Substitutions in a nanobody designed against a Leptospira immunity protein 63 domain-containing protein

The target is an immunity protein 63 domain-containing protein from Leptospira.

Target sequence: MKPNTIISQVKKKLQELNVSISISSNLEEEGLCVDKDFWGYYHFKYIERGKASTDRKTKDPNDIFYWLYQSATFENACKYELIHRIEKQDFRRILFEKQLSLLKSIGIEYYERRKKEISDTLVNYPYSDSV

Starting nanobody, numbered sequentially along the chain: QVQLQESGGGLVQAGGSLRLSCAASGRTFSIYLMGWFRQAPGTEREFVAAISWISGNTYYADSVKGRFTISIDKAKNTVYLQMNSLKPEDTAVYYCAAVDDGSSDAFKFYWGQGTQVTVSS

This is the structural model for those sequences.
């Protein structure tokens, strides 16, 4: 599957949920980028001058769909938390709940994958209210 | 581990303009989002504007849309809030805020000390 096909499908789905994403398949654009190399690996990258780039690679386009949905819903959930902030509560409580709700609307597989990632994070970085 | 320093507050006539700045220092390489909140006496701190370091997307509270513009200078780790068409209702202490992704889902939230904005009628 071509990167632009994946990007188009993700943008269409996120637009239905009123969630923005800024992404391209053009390596010269700053920001989130999906590209496919000579060997057929997909690359999920963040392009920024002077910062370490994230470069995840996979042959499975389902990983690219997940990473794009996760990235976009995470930012939207951050915005949601800023507006609905509860003082003296760990901000990740509202953020994670909102992201999981959005991902569930996109697909149960994305919700379940993210829920596991969050659970693993909380083992090492438990919620801490009043900070 | 991230320190935020606001500047640019002051007294201005209604209809006037101010530009706030917030410089981030310390371990700034993982800043995910920066923004502004404000608090008037006797109220809770309320969201004003935010900008994503990752996407460049901007977010505004309804009360400031069309009047305020948030922007960043990544090279200086600085966020700006251009406030135009100021009203007495905009009088508040303005706080800079940052969300640090901590290289994982262990995000932290940081506050500045605040800068006073007073809009006289």
């Amino acid at each position: 599957m071509k990167p632009n096909t994946i990007i188009s499908q993700v943008k269409k789905k996120l637009q239905e949920l009123n969630v923005s994403i800024s992404i391209s398949s053009n390596l010269e654009e700053e920001g989130l980028c999906v590209d496919k190399d000579f060997w057929g690996y997909y690359h999920f990258k963040y392009i920024e001058r002077g910062k370490a780039s994230t470069d995840r690679k996979t042959k499975d386009p389902n990983d690219i769909f997940y990473w794009l949905y996760q990235s976009a819903t995470f930012e939207n959930a951050c915005k949601y938390e800023l507006i609905h902030r509860i003082e003296k509560q760990d901000f990740r409580r509202i953020l994670f709940e909102k992201q999981l709700s959005l991902l569930k609307s996109i697909g149960i597989e994305y919700y379940e994958r993210r829920k596991k990632e969050i659970s693993d994070t909380l083992v090492n970085y438990p919620y801490s209210d009043s900070v | 581990q991230v320190q935020l320093q606001e500047s640019g507050g002051g007294l201005v006539q209604a209809g006037g303009s101010l530009r706030l700045s917030c410089a981030a220092s310390g371990r700034t390489f993982s800043i995910y989002l920066m923004g502004w909140f404000r608090q008037a006496p006797g109220t809770e701190r309320e969201f004003v504007a935010a900008i994503s370091w990752i996407s460049g997307n901007t977010y505004y509270a309804d009360s400031v849309k069309g009047r305020f513009t948030i922007s960043i200078d990544k090279a200086k780790n600085t966020v700006y809030l251009q406030m135009n068409s100021l009203k007495p209702e905009d009088t508040a202490v303005y706080y800079c805020a940052a969300v640090d992704d901590g290289s994982s889902d262990a995000f932290k939230f940081y506050w500045g000390q605040g800068t006073q904005v007073t809009v006289s009628s």

All structures and binding outcomes here are computational predictions, and none has been measured.

The first candidate adds Y32W+N57D to the starting nanobody, the initial parent, and predicted affinity falls sharply. In the parent, Y32 of CDR1 rests against target F74, E75 and C78, while N57 of CDR2 hydrogen-bonds to target E75. The candidate cannot be placed reliably on the target, so its contacts are unknown. Aspartate may repel E75, or tryptophan may be too bulky.

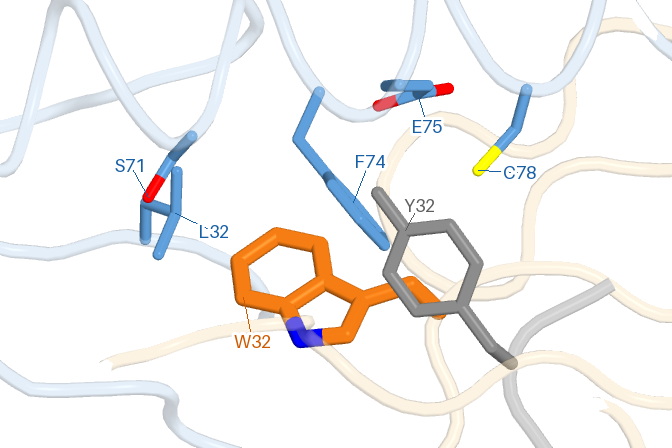
Y32W near target F74, E75 and C78, with the old side chain gray, the new one orange and target residues blue. These views use one predicted model apiece and draw its polar contacts as dashes; only those that persist from model to model count as bonds in the text.

With N57H+S104R, predicted affinity is essentially unchanged. Histidine keeps the hydrogen bond to target E75 and adds packing against target S20 and I21, but binder W53 and K74 lose their hydrogen bonds to target Y46, so gains and losses may cancel. In CDR3, arginine only grazes the target, as serine does. The parent is retained.

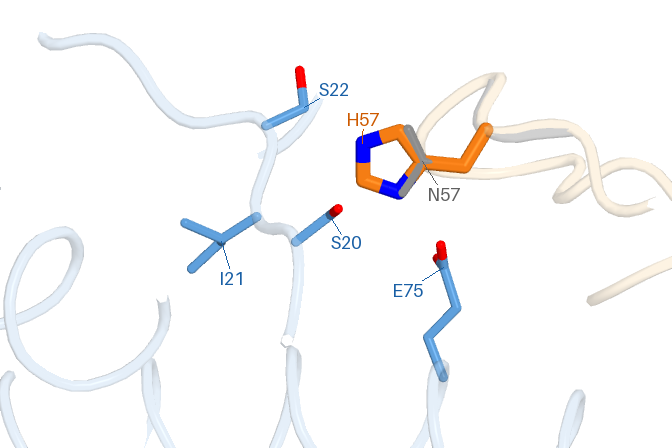
N57H beside target S20, I21, S22 and E75.

The CDR3 pair D105G+F107Y is predicted to bind better and becomes the parent. Tyrosine keeps the phenylalanine's packing against target F74 and R92, trades F91 for F96 and T121, and hydrogen-bonds to target R114, as its added hydroxyl allows. Position 105 makes little contact in either form, but the backbones of binder S104 and A106 gain hydrogen bonds to target Y125 and R92, respectively. Glycine may let the loop settle, although the two contributions cannot be separated.

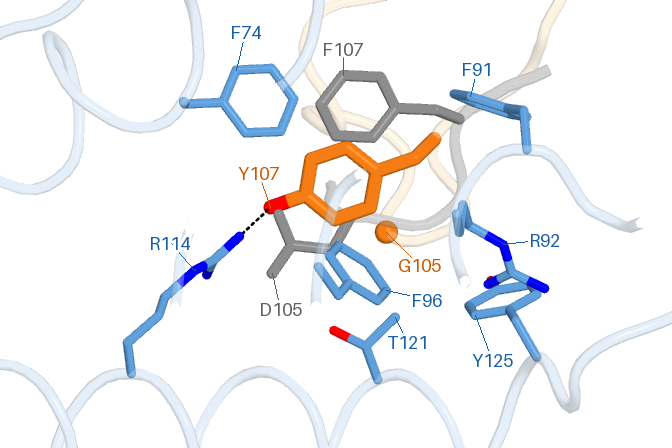
D105G+F107Y among target F74, F91, R92, F96, R114, T121 and Y125.

Adding L33K+Y107R makes the nanobody far less likely to bind, by the model, and neither substitution is kept. The parent's L33, in CDR1, contacts target L82, and its Y107 lies against target F74, R92 and F96. No dependable arrangement of the new complex emerges. Positive charges plausibly suit these partly hydrophobic sites poorly, especially near target R92 and R114, but either substitution could be responsible.

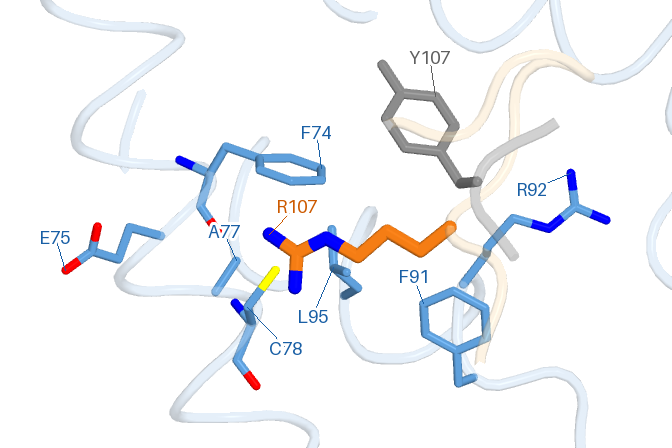
Y107R laid onto the parent's pose, near target F74, C78, F91 and R92.

V99L, in CDR3, raises predicted affinity and is carried forward. Both valine and leucine pack against target F91, and the longer leucine probably fits that ring more closely. Binder Y107 now also reaches F91 while giving up target T121, and binder A106 loses its backbone hydrogen bond to target R92. Better coverage of the aromatic ring appears to outweigh these losses.

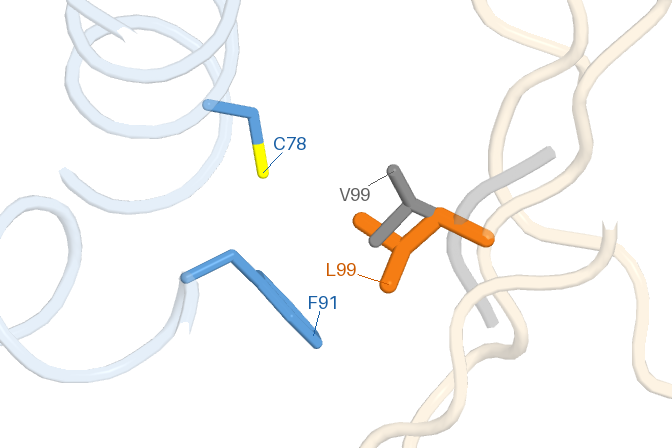
V99L beside target C78 and F91.

The N57V candidate is expected to be a weaker binder, so asparagine stays. Its amide hydrogen-bonds to target E75, whereas the nonpolar valine side chain cannot and hardly reaches the glutamate. Because this CDR2 substitution is made alone, the lost bond is the likeliest explanation.

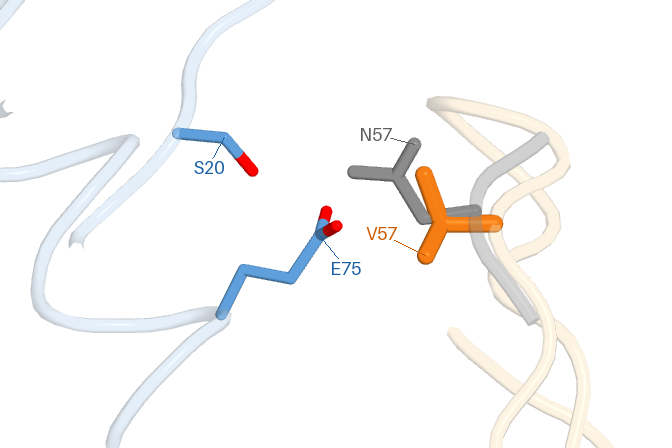
N57V near target S20 and E75.

With Y32R+F109I, the modelled interface deteriorates, and the parent stands. Arginine keeps contact with target F74, hydrogen-bonds to target S71 and forms a salt bridge with target E75. In CDR3, however, F109 spans target L82, R85 and F91, while isoleucine reaches only F91. Neighboring contacts also shift, with binder F47 leaving target I83 and binder Y107 leaving target F91. Lost packing may outweigh the new polar bonds, though arginine could carry its own cost.

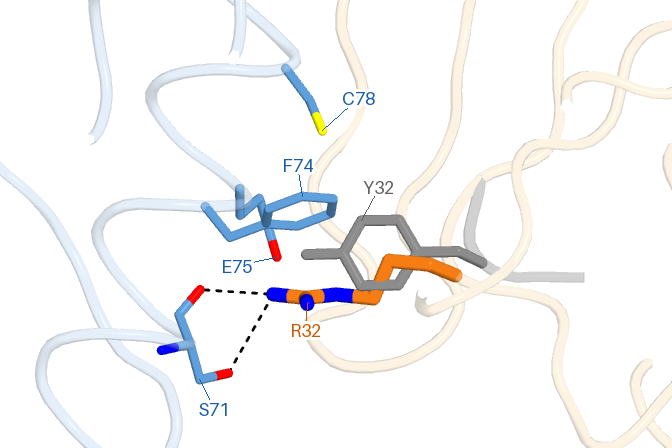
Y32R with target S71, F74, E75 and C78.

The CDR2 candidate S52F+Y59V is predicted to bind better and becomes the parent. Both old side chains hydrogen-bond to target E75, and both bonds disappear. Instead, F52 lies along the target helix at E75, C78 and K79, while V59 keeps contact with target K79 and adds I83. Binder W53 gains a hydrogen bond to target E48 and binder K74 a salt bridge to target E30, although several contacts with target L82 are lost. The larger residue at 52 and smaller one at 59 may together fit the helix more snugly.

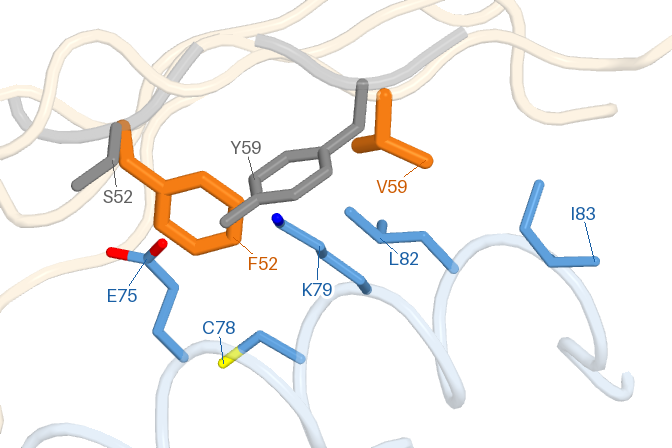
S52F+Y59V along target E75, C78, K79, L82 and I83.

A106Y+F109W, both in CDR3, leaves predicted affinity about level and is not adopted. Tyrosine rests on target Y125 just as alanine does, and tryptophan adds target L82 to the existing contacts with R85 and F91. Meanwhile, binder S104 loses its backbone hydrogen bond to target Y125. The larger rings seem to be accommodated without net benefit.

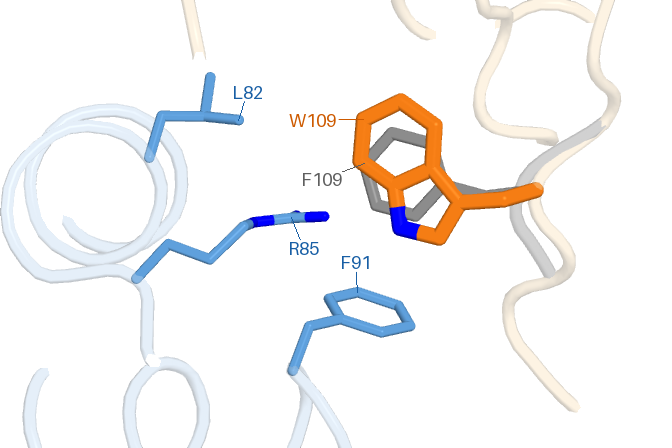
F109W beside target L82, R85 and F91.

The CDR2 substitution I54V is predicted to bind about as well as the parent, which is retained. Isoleucine packs against target G31 and Y46, whereas the shorter valine only brushes target E30, I47 and E48. The bond from binder S104 to target Y125 is again lost, suggesting that neither it nor the packing at 54 contributes much.

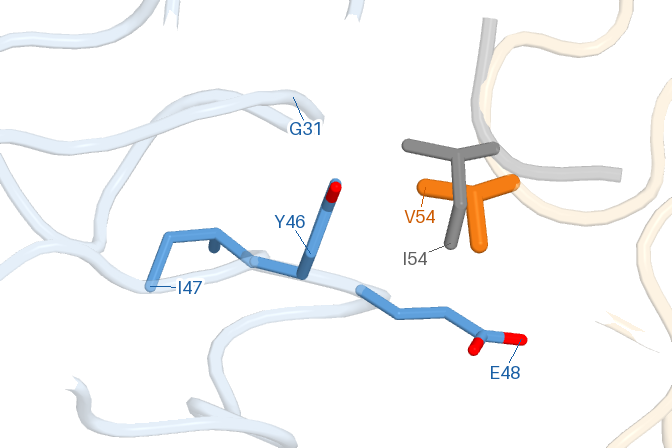
I54V near target G31, Y46, I47 and E48.

With F52Y+V59Y, predicted affinity falls steeply, and the pair is discarded. Y52 hydrogen-bonds to the backbone of target E75 and K79 but no longer packs against K79. Y59 recovers its bond to target E75 and loses the valine's contact with I83, while binder W53 loses its bond to target E48. Two tyrosines may crowd this helix face or bury hydroxyls at a cost, although the contacts alone do not explain so large a fall.

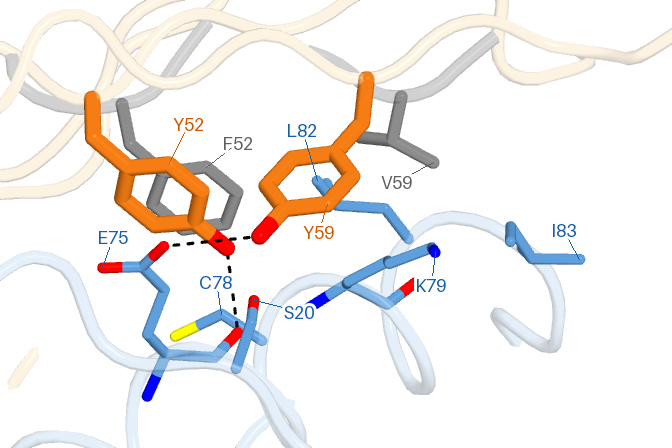
F52Y+V59Y with target E75, C78, K79, L82 and I83.

I54S+S55N, in CDR2, makes no clear difference to predicted binding and is not carried forward. Serine at 54 keeps contact with target Y46 but not G31, and asparagine at 55 preserves the hydrogen bond to target E75. Either small donor apparently serves at 55. Binder W53 loses its bond to target E48 here too, so that bond seems dispensable.

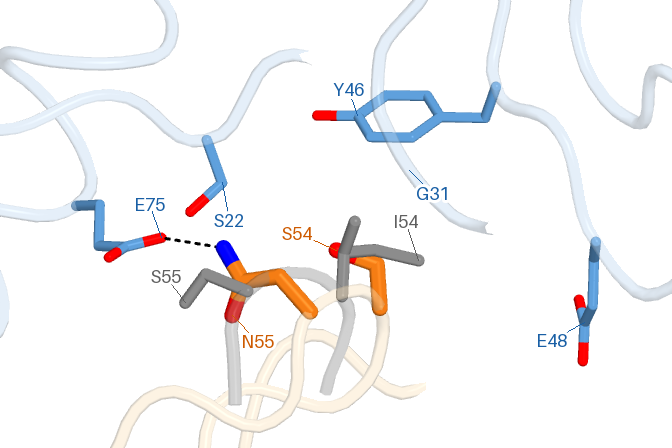
I54S+S55N among target S22, G31, Y46, E48 and E75.

F52S+G105D restores two starting residues and is expected to give a weaker binder, so F52 and G105 remain. Serine regains its hydrogen bond to target E75 but gives up the ring's packing across E75, C78 and K79. Aspartate, like glycine, only skims target T121 and Y125. The contacts point to the missing phenylalanine, though an effect of position 105 on loop shape cannot be excluded.

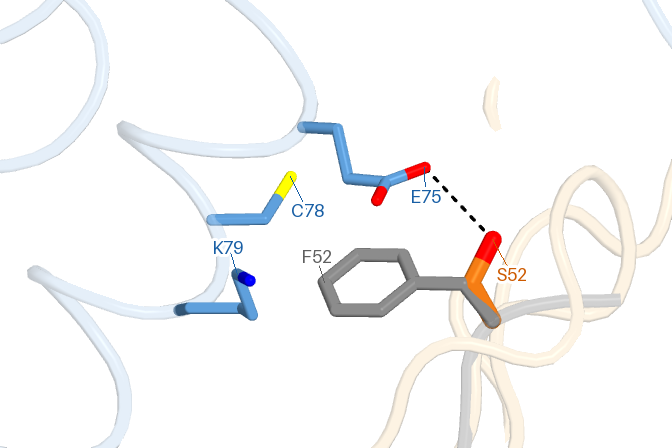
F52S beside target E75, C78 and K79.

For I54H, predicted affinity holds steady and the parent is kept. Histidine still packs against target Y46, and a backbone hydrogen bond to that residue appears as the contact with target G31 goes. This part of the target's sheet seems to accept a polar ring as readily as an aliphatic side chain.

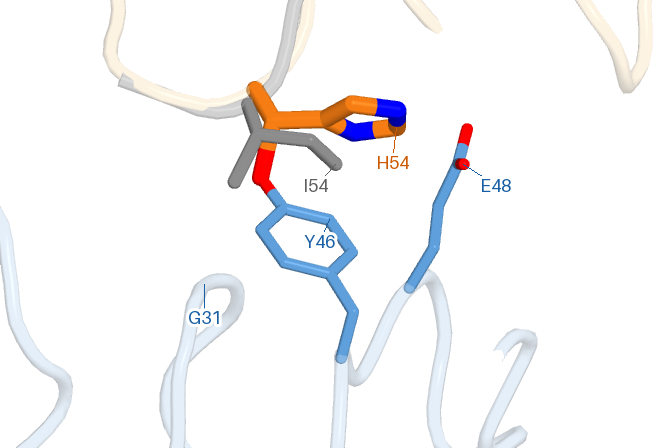
I54H near target G31, Y46 and E48.

The I54Y+S104D candidate is about as likely to bind as the parent, by the model, and does not replace it. Tyrosine lies against target Y46 and E48 instead of G31 and Y46. Aspartate at 104 loses the backbone hydrogen bond to target Y125 and makes only glancing contact there. Both positions again appear permissive.

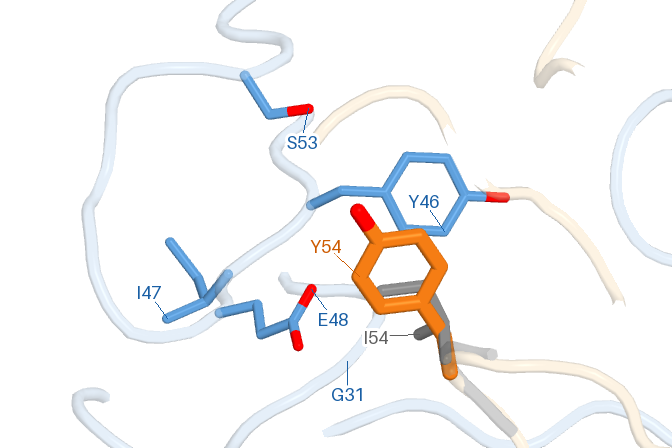
I54Y with target G31, Y46, I47 and E48.

Under Y32W+F52H, the modelled interface deteriorates markedly, and neither substitution is kept. Tryptophan contacts target S71 and F74 but lacks the hydrogen bond that this parent's Y32 makes to the backbone of target E75. Histidine, smaller and more polar than phenylalanine, keeps target E75 and loses C78 and K79. Both changes may loosen the hold on the same helix, and their shares are unresolved.

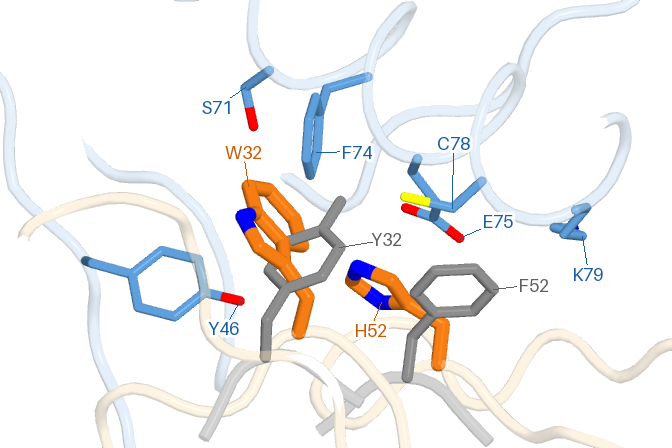
Y32W+F52H with target S71, F74, E75, C78 and K79.

Y107D+F109Y leaves predicted affinity roughly where it is, and the parent stands. Aspartate still contacts target F74 and F91 but loses R92, F96 and the hydrogen bond to R114. Tyrosine at 109 matches the phenylalanine's packing against target R85 and F91. An acid may be attracted to the nearby target arginines, and new contacts from binder Y32 and F37 to target C78 and L82 may compensate, but the contacts do not clearly account for this tolerance.

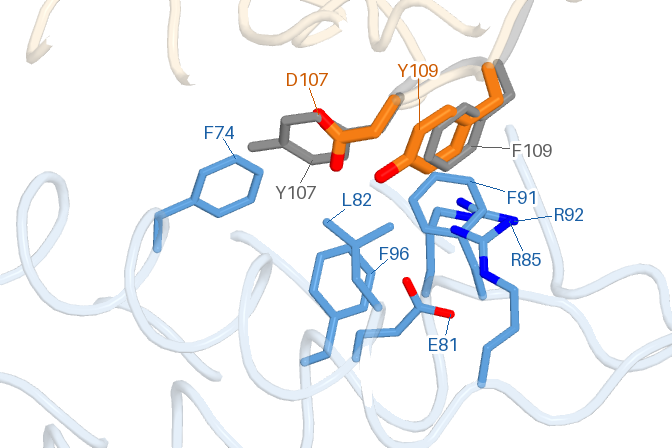
Y107D+F109Y among target F74, L82, R85, F91, R92 and F96.

The best design overall carries S52F+Y59V+V99L+D105G+F107Y. It is predicted to bind far better than the starting nanobody, and its interface is modelled with confidence.

Final sequence: QVQLQESGGGLVQAGGSLRLSCAASGRTFSIYLMGWFRQAPGTEREFVAAIFWISGNTVYADSVKGRFTISIDKAKNTVYLQMNSLKPEDTAVYYCAALDDGSSGAYKFYWGQGTQVTVSS

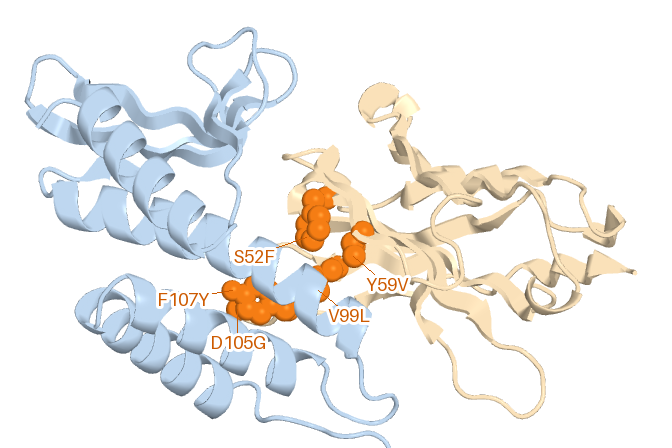
The whole final complex, with the target pale blue, the binder pale orange and side chains that differ from the start as orange spheres.

The predictions favor a binder that covers the target's helical surface from F74 to I83, together with F91, using well-fitted nonpolar side chains. On the binder, this means phenylalanine at 52 paired with a small valine at 59, leucine at 99 and probably an aromatic ring at 109. Hydrogen-bond donors at 55 and 57 suit target E75, and every candidate that replaces binder Y32 is predicted to bind worse, though always alongside a second substitution. Binder Y107 with G105 is favored near target R92, F96 and R114, but the tyrosine is not indispensable. Framework residues F37, R45, F47 and K74 add contacts whose importance is untested, while binder positions 54, 104 and 106 tolerate change without gain.

The predictions disfavor a nonpolar valine at binder position 57, tyrosines at both 52 and 59, and positive charges at both 33 and 107. Additional hydrogen bonds or salt bridges do not appear to help against this target when they come at the expense of aromatic packing on its helices.